Mutating a minibinder against a bacterial thioesterase domain-containing protein

The target is a bacterial thioesterase domain-containing protein, or possibly one domain of it: MTSYRYGVASLAETAEMSGKAVLEAIIDGRLPQPPISQVLGFWLTEVGDGFAVFEGDPGAHLFNPMGTVHGGWALTLIDSATGCAANSVLPAGTAYTTVETKGNFSRPIKADTGRVRAEGRVISQGRQIITTEARVLAADGRVLAHGTSTLLVLGPAKPVQGK

The starting binder has 69 residues in three helices: GLAEVLRIAFRLSDAMEAGDPEEARRLARELREEGERSRGEPNAGQIEYVVENVLFIVEAWLELQRRAQ

Here is the predicted structure of the unmutated complex.
Amino acid sequence: MTSYRYGVASLAETAEMSGKAVLEAIIDGRLPQPPISQVLGFWLTEVGDGFAVFEGDPGAHLFNPMGTVHGGWALTLIDSATGCAANSVLPAGTAYTTVETKGNFSRPIKADTGRVRAEGRVISQGRQIITTEARVLAADGRVLAHGTSTLLVLGPAKPVQGK
Amino acid sequence: GLAEVLRIAFRLSDAMEAGDPEEARRLARELREEGERSRGEPNAGQIEYVVENVLFIVEAWLELQRRAQ
Repeated sequence: MTSYRYGVASLAETAEMSGKAVLEAIIDGRLPQPPISQVLGFWLTEVGDGFAVFEGDPGAHLFNPMGTVHGGWALTLIDSATGCAANSVLPAGTAYTTVETKGNFSRPIKADTGRVRAEGRVISQGRQIITTEARVLAADGRVLAHGTSTLLVLGPAKPVQGK
Repeated sequence: GLAEVLRIAFRLSDAMEAGDPEEARRLARELREEGERSRGEPNAGQIEYVVENVLFIVEAWLELQRRAQ
């Protein structure tokens, strides 16, 4: 059983790490999972080159009054998976910010849905703009939601060397 | 508008790559001014969001440059 710790890594901890290395460190527990993961119950579990996976457990605390998971939970998974997929191709000293995230909700997420998997993937990488997509999947492979995101890249910044 | 904001952000990215904090400060002021000029745009909220996130990133980098003197 994996026990996660939560926090925001300092700039000093990550300044010389590639985006993929940071994500690997989060998965391996060398860096904390982001605090939103504790609140919403989803976690970064896989990273590759232009690829990232979050897994999450829908719970009653996410339900609307009708007992289905709020669409915002799925949208946050899309945003997280696409952002990390983009980050996985960025060299050290490179930051990014989301310009737009869009989602389509294909099926409700319910008490019996079980663990979901959000798979994010880079569609196109330019020097300063990365486009991405994600799918949110049930364990049996049904698509629960899908979407896209556009990310602005800044850097890589010149390394800090004590000038 | 958003197109001009992105063009300024591209130049900010170039200034960060070059290690040129004076140019980055100049461009940060230009970016803020473009955000203000864009308040009448249909997507002014999106523009403001992008401007503030870019400025946050640039200011964090500028602080690292100051400490490294």

The site spans target strands carrying Ala95, Thr97, Val99, Ile129, Leu152 and Leu154, plus loops at Arg127–Gln128 and from Gly155 onward. Binder helix 1 covers Leu152 and reaches both loops, helix 3 runs along Ala95 to Val99, and the two share Leu154.

All structures and binding outcomes here are computed predictions, not laboratory measurements. Each mutant is made from, and compared with, the incumbent, the best design so far. Mutated residues are always the binder's, and the residues they contact are the target's.

Q: What does Y49Q/L64R/Q65V do? On helix 3, Tyr49 grazes target Thr98, Leu64 grazes target Leu11 and Val160, and Gln65 grazes Lys158 and Val160.

A: The modelled interaction gets much stronger, and this mutant becomes the incumbent. Gln49 has no lasting contact, while Arg64 and Val65 only brush Val160, so the contacts leave the gain unexplained.

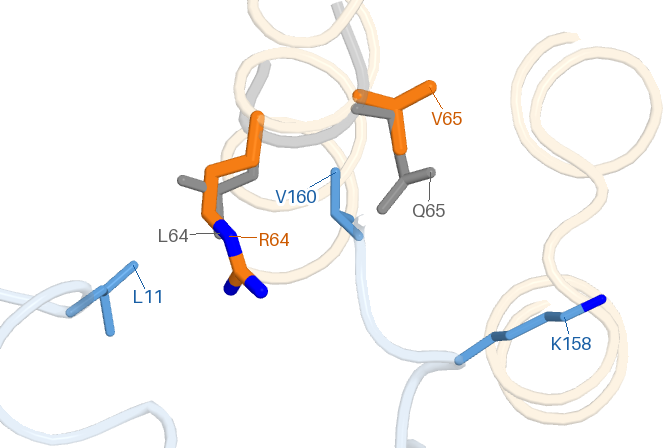
L64R/Q65V near target Leu11, Lys158 and Val160, with old side chains gray, new ones orange and target residues blue. The close-ups each come from a single predicted structure, whose polar contacts are dashed; a bond that most other predictions lack is treated as absent in the text.

Q: What about E17L/R67D? Glu17 skims the target loop from Gly155 to Lys158, and Arg67 has no regular partner.

A: Predicted binding is greatly reduced. Leu17 rests on Gly155 and Pro156, but binder Met16 and Trp61 lose Ala157, and Met16 loses its backbone hydrogen bond to Lys158. The loosened hold on this loop probably outweighs the new packing.

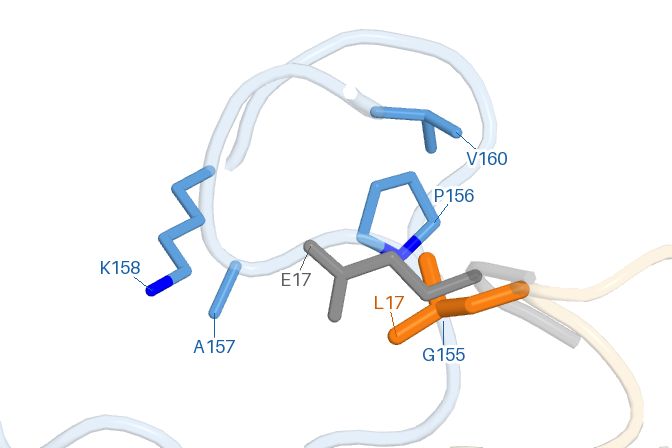
E17L beside target Gly155 to Lys158.

Q: How does I57W/R64L fare? Ile57 sits against target Ala95 and Leu154, and Arg64 brushes Val160.

A: It is predicted to bind much more weakly. Trp57 keeps both partners and adds target Leu11, Leu64 leaves Val160, and binder Trp61 gains a hydrogen bond to the Lys158 backbone. Despite the added contacts, tryptophan may be too bulky here.

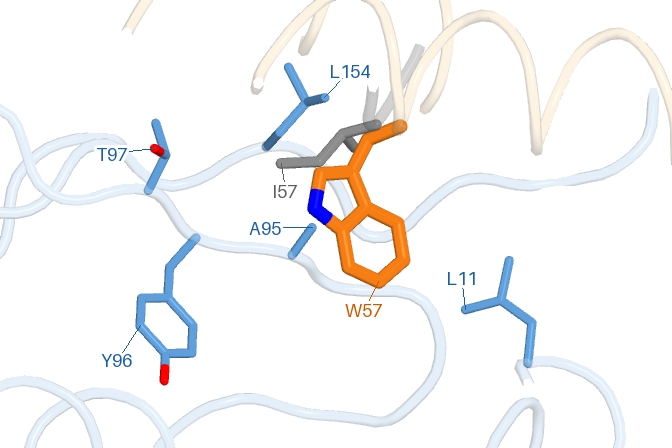
I57W with target Leu11, Ala95 and Leu154.

Q: What follows from A9G/R29E/Q49N? Ala9 lies against target Leu152, while Arg29 and Gln49 lack stable contacts.

A: The modelled interaction gets weaker. Gly9 only grazes Leu152 and Leu154, Asn49 brushes Thr98, and binder Ser13 gains a hydrogen bond to the Val153 backbone. Glycine plausibly costs both packing and helix stability.

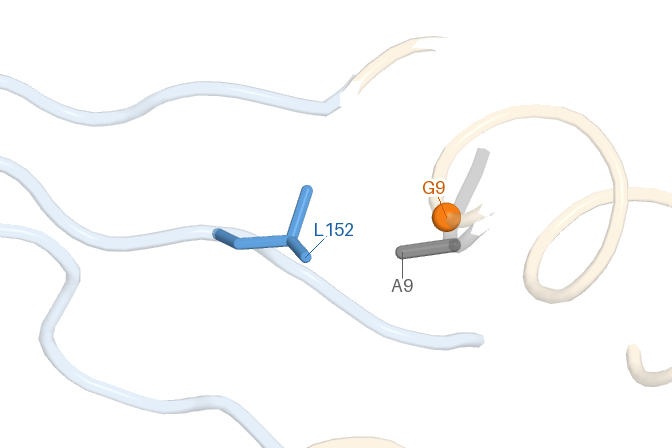
A9G beside target Leu152.

Q: What happens with P21T/E48Q? Neither Pro21 in helix 2 nor Glu48 in helix 3 consistently touches the target.

A: Predicted binding is improved, and both mutations join the incumbent. The new residues also stay off the target, so any benefit is presumably indirect, perhaps through the binder's fold or charge.

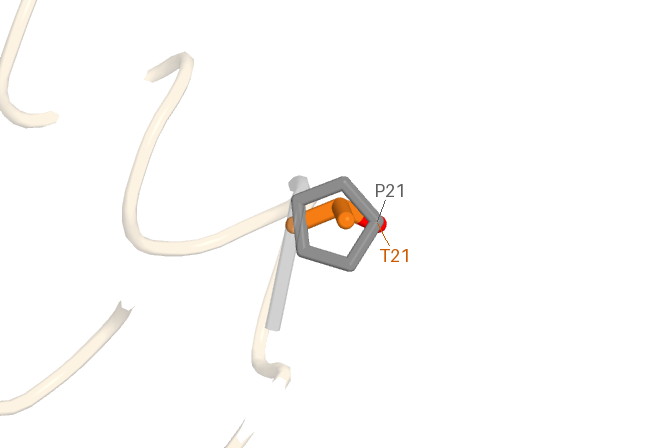
P21T, with no target residue close enough to draw.

Q: And Q49W/R67K? Gln49 and Arg67, both on helix 3, have no settled target partner.

A: This is expected to be a much weaker binder. Trp49 hydrogen-bonds to the Thr98 backbone, Lys67 stays free, and binder Ala68 settles on Val160. However, binder Asn53 loses its hydrogen bond to Thr97, which may matter more.

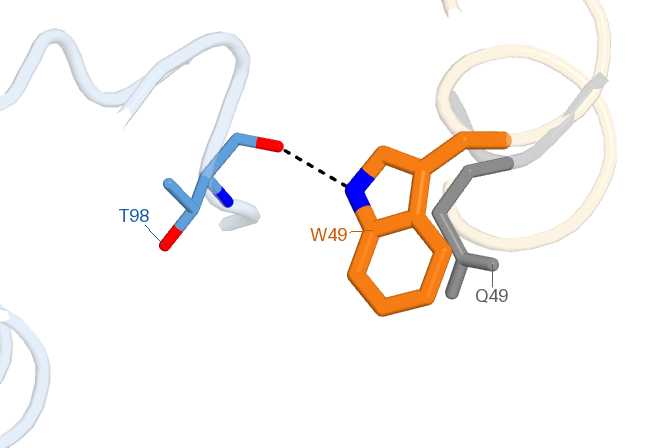
Q49W beside target Thr98.

Q: What does L6P/A9L do? Leu6 and Ala9 both press on target Leu152.

A: It is predicted to weaken binding sharply, and the binder cannot be placed reliably. Proline may disrupt helix 1, and leucine may overfill alanine's space.

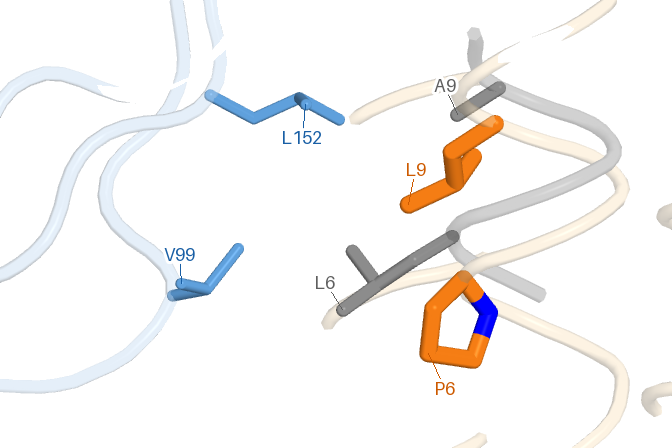
L6P/A9L with target Val99 and Leu152.

Q: How about L6M/D14M/E17R? Leu6 touches target Leu152. In this incumbent, Asp14 and Glu17 both form salt bridges with Arg127, and Glu17 also rests on Gly155 and Pro156.

A: The modelled interaction gets far weaker. Met6 adds Val99, but Met14 has no partner and Arg17 puts positive charge near Arg127. Binder Phe10 also loses Ile129, Leu152 and its hydrogen bond to Gln128. Trading attraction for repulsion likely contributes.

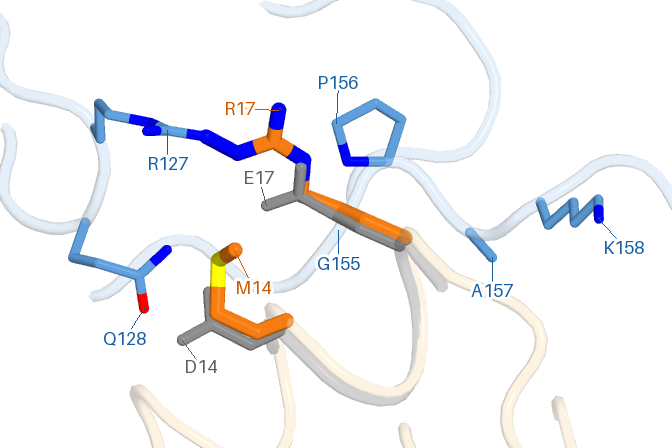
D14M/E17R near target Arg127, Gly155 and Pro156.

Q: What comes of S13M/D14N? Ser13 sits on target Leu154 and hydrogen-bonds to the Gly155 backbone, while Asp14 pairs with Arg127.

A: Predicted binding is greatly reduced, with no dependable arrangement of the complex. Losing serine's hydroxyl and aspartate's charge could remove two polar anchors at once.

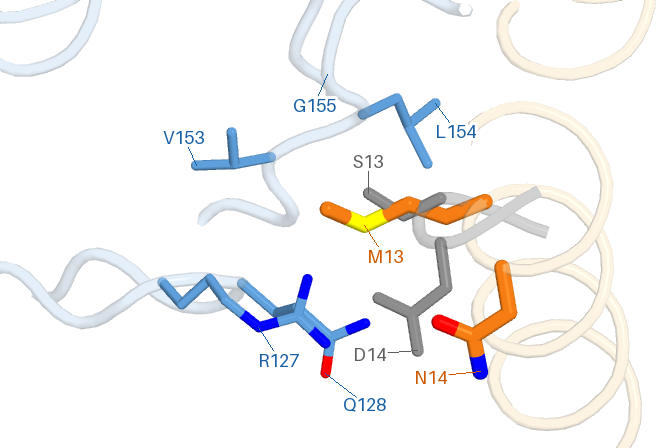
S13M/D14N near target Arg127, Leu154 and Gly155.

Q: What about A9I/G19Q/N53H? Ala9 meets target Leu152, loop residue Gly19 grazes Lys158, and Asn53 lies against Thr97 and hydrogen-bonds to it.

A: The mutant is predicted to bind far more weakly, and its position is uncertain. Crowding at position 9 or a lost Thr97 bond could be responsible.

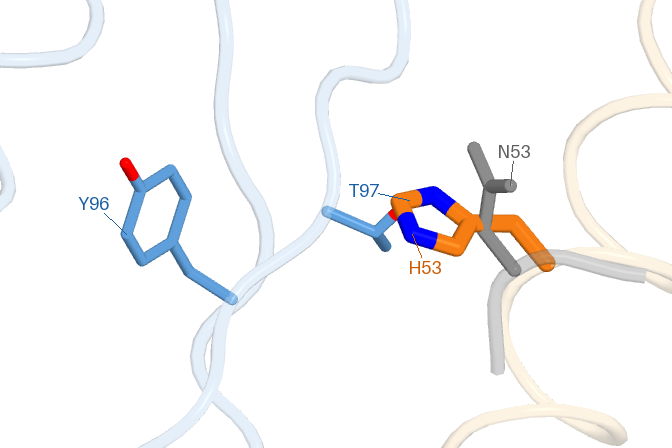
N53H beside target Tyr96 and Thr97.

Q: How does L6I/E17G/R64L fare? Leu6 rests on target Leu152, Glu17 engages Arg127, Gly155 and Pro156, and Arg64 brushes target Ala15 and Val160.

A: The modelled interaction gets much weaker. Ile6 only skims Leu152, and Gly17 gives up the salt bridge and firm loop packing. Leu64 now lies against target Leu11, Ala12 and Val160, apparently without making up for those losses.

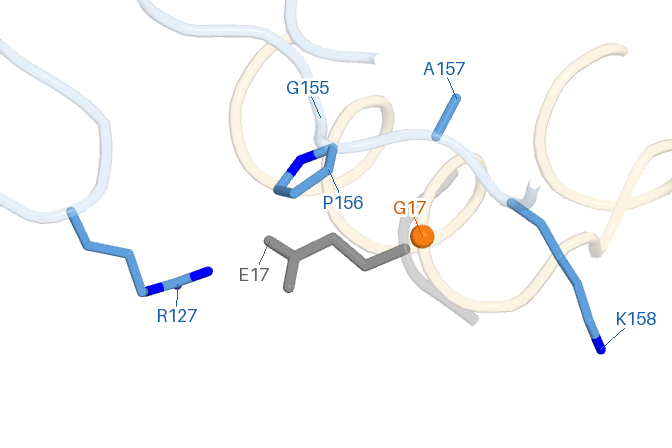
E17G with target Arg127 and Gly155 to Lys158.

Q: What does F10S/A18D do? Phe10 nestles against target Gln128, Ile129 and Leu152, with a backbone hydrogen bond to Gln128. Ala18 grazes Lys158.

A: Predicted binding is reduced. Ser10 only brushes Arg127 and Gln128, and Asp18 still just grazes Lys158. The missing aromatic ring is the likely cause.

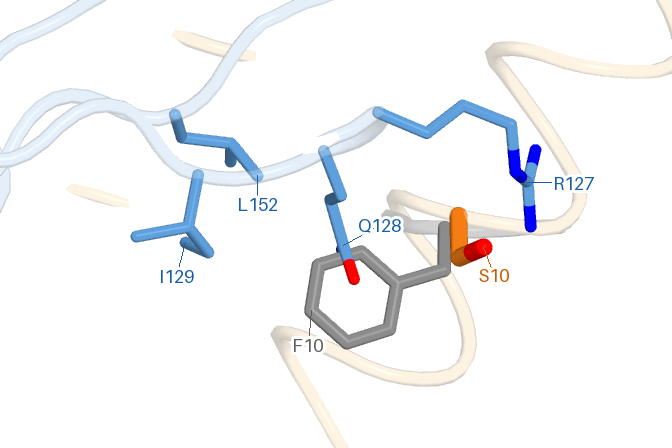
F10S near target Gln128, Ile129 and Leu152.

Q: And A9E/D14Y/I57F? Ala9 touches target Leu152, Asp14 pairs with Arg127, and Ile57 covers Ala95 and Leu154.

A: It is expected to be a far weaker binder, with no trustworthy placement. A charge against Leu152, a lost salt bridge and extra bulk at position 57 could each hurt.

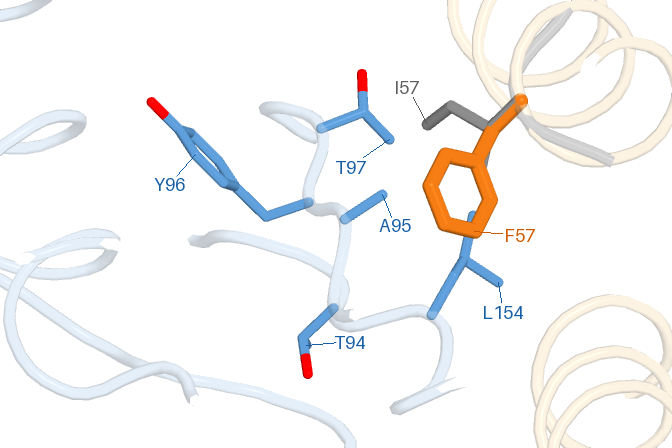
I57F laid onto the incumbent's pose, near target Ala95 and Leu154.

Q: What happens with S13K/V54Y? Ser13 and Val54 meet target Leu154 from different helices, and Ser13 also bonds to Gly155.

A: The pair is predicted to weaken binding greatly, leaving the complex ill defined. There is probably too little room around Leu154 for these larger side chains.

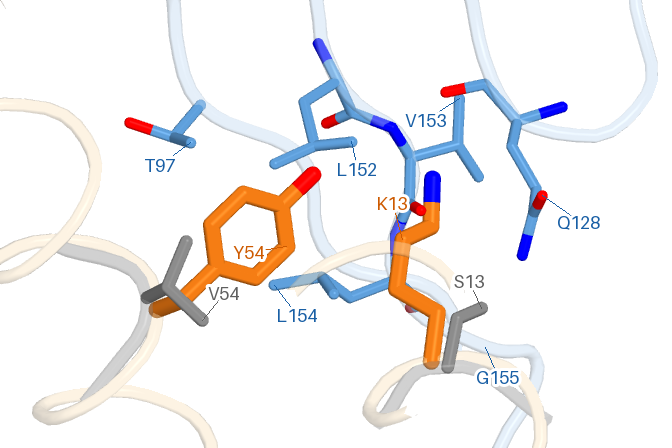
S13K/V54Y laid onto the incumbent's pose, near target Thr97, Leu154 and Gly155.

Q: How about F10T/S13E? Phe10 covers target Gln128, Ile129 and Leu152, and Ser13 holds Leu154 and Gly155.

A: The modelled interaction gets far weaker, and no clear binding geometry emerges. Threonine likely cannot fill the ring's space, while glutamate may bury a charge.

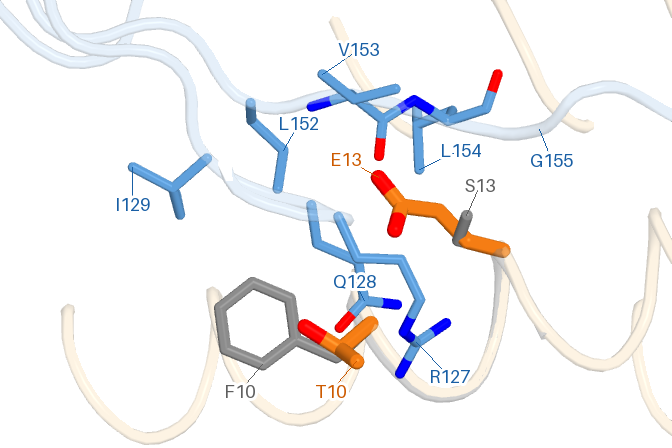
F10T/S13E laid onto the incumbent's pose, near target Gln128, Leu152 and Leu154.

Q: What follows from G40S/Q49W/E52A? Gly40 in a loop and Gln49 and Glu52 on helix 3 all lack persistent contacts.

A: Predicted binding is reduced. Only Trp49 reaches the target, again bonding to the Thr98 backbone while binder Asn53 loses its Thr97 bond. The same exchange in both Q49W mutants suggests that tryptophan causes it.

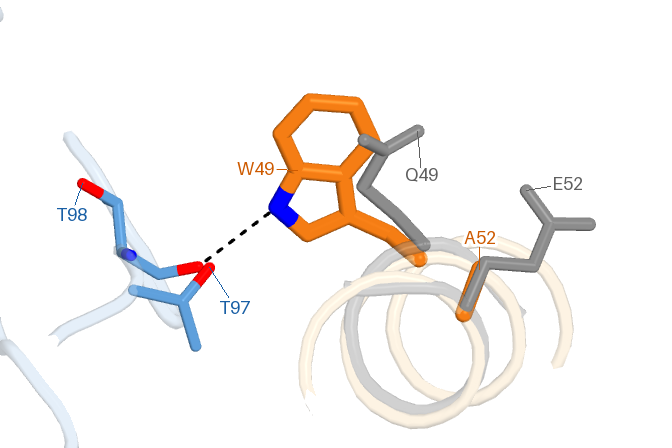
Q49W/E52A beside target Thr97 and Thr98.

Q: What does S13T/E17G/V50L do? Ser13 contacts target Leu154 and Gly155, Glu17 holds Arg127, Gly155 and Pro156, and Val50 sits on Val99.

A: It is predicted to bind much more weakly. Thr13 bonds to the Val153 backbone instead, Gly17 and Leu50 make only glancing contacts, and binder Ala9 loses its packing on Leu152. Even modest added bulk may unseat the helices, though the lost salt bridge could matter as much.

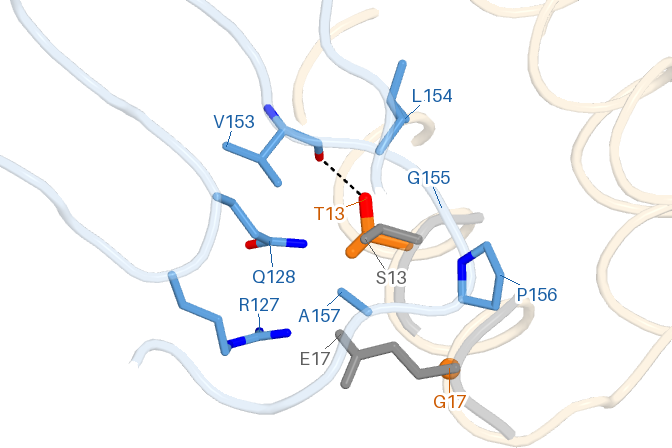
S13T/E17G with target Arg127 and Val153 to Ala157.

Q: What about S13W/A68V? Ser13 lies against target Leu154 and bonds to Gly155, while Ala68 skims Val160 and Gln161.

A: Predicted binding is sharply reduced, and the binder's placement is unclear. Tryptophan probably cannot fit where serine sits, although position 13 is never mutated alone.

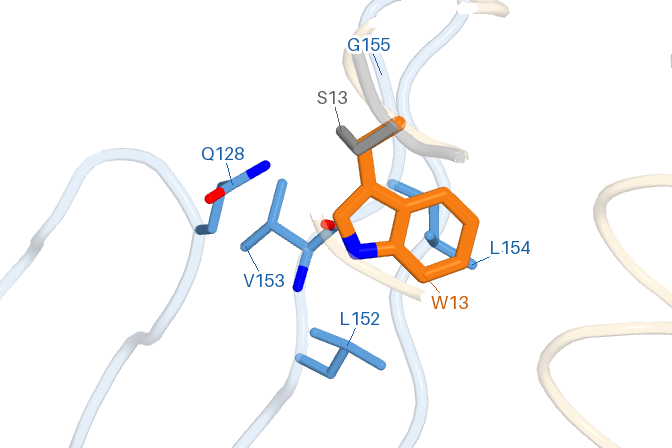
S13W laid onto the incumbent's pose, near target Leu152 to Gly155.

Q: How does F10Q/I57V fare? Phe10 rests on target Gln128, Ile129 and Leu152, and Ile57 on Ala95 and Leu154.

A: The modelled interaction gets much weaker, without a reliable structure for the complex. The mutations plausibly thin the hydrophobic packing on both helices.

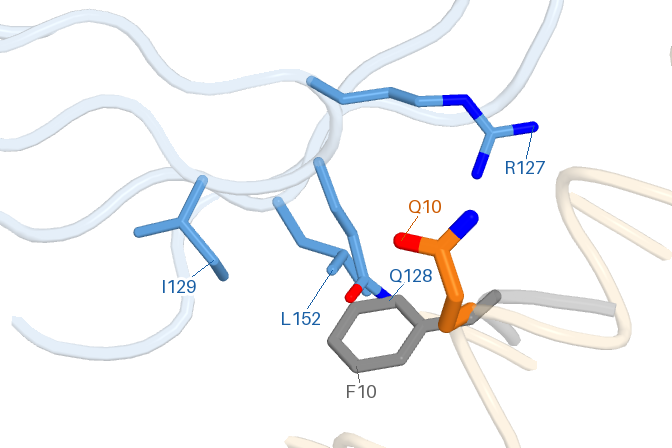
F10Q near target Gln128, Ile129 and Leu152.

The best design overall carries P21T/E48Q/Y49Q/L64R/Q65V, has a confidently modelled interface, and is predicted to bind far more tightly than the start: GLAEVLRIAFRLSDAMEAGDTEEARRLARELREEGERSRGEPNAGQIQQVVENVLFIVEAWLERVRRAQ

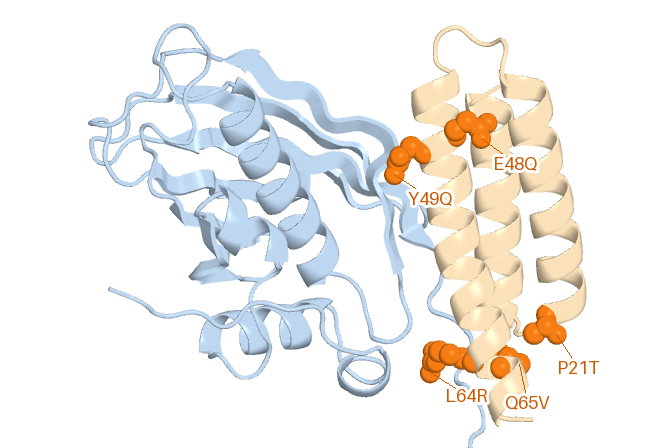
The final complex, with the target pale blue, the binder pale orange and side chains that differ from the start as orange spheres.

The predictions favor keeping the central interface intact, since the gains come from its edges or beyond. Because mutations always come in groups, the preferences at single positions are inferences. Closely fitted hydrophobic side chains suit the target's strands: binder Leu6, small Ala9 and aromatic Phe10 around Leu152, Val50 on Val99, and Val54 and Ile57 on Leu154. Binder Met16 and Trp61 hold the loop at Ala157.

For polar contacts, the predictions favor a small serine at 13 for the Gly155 backbone, acids at 14 and 17 facing Arg127, Gln46 for the Val99 backbone and Asn53 for Thr97. They argue against extra bulk at 9, 13, 54 or 57, tryptophan at 49, loss of the ring at 10, proline or glycine within helix 1, and positive charge beside target Arg127.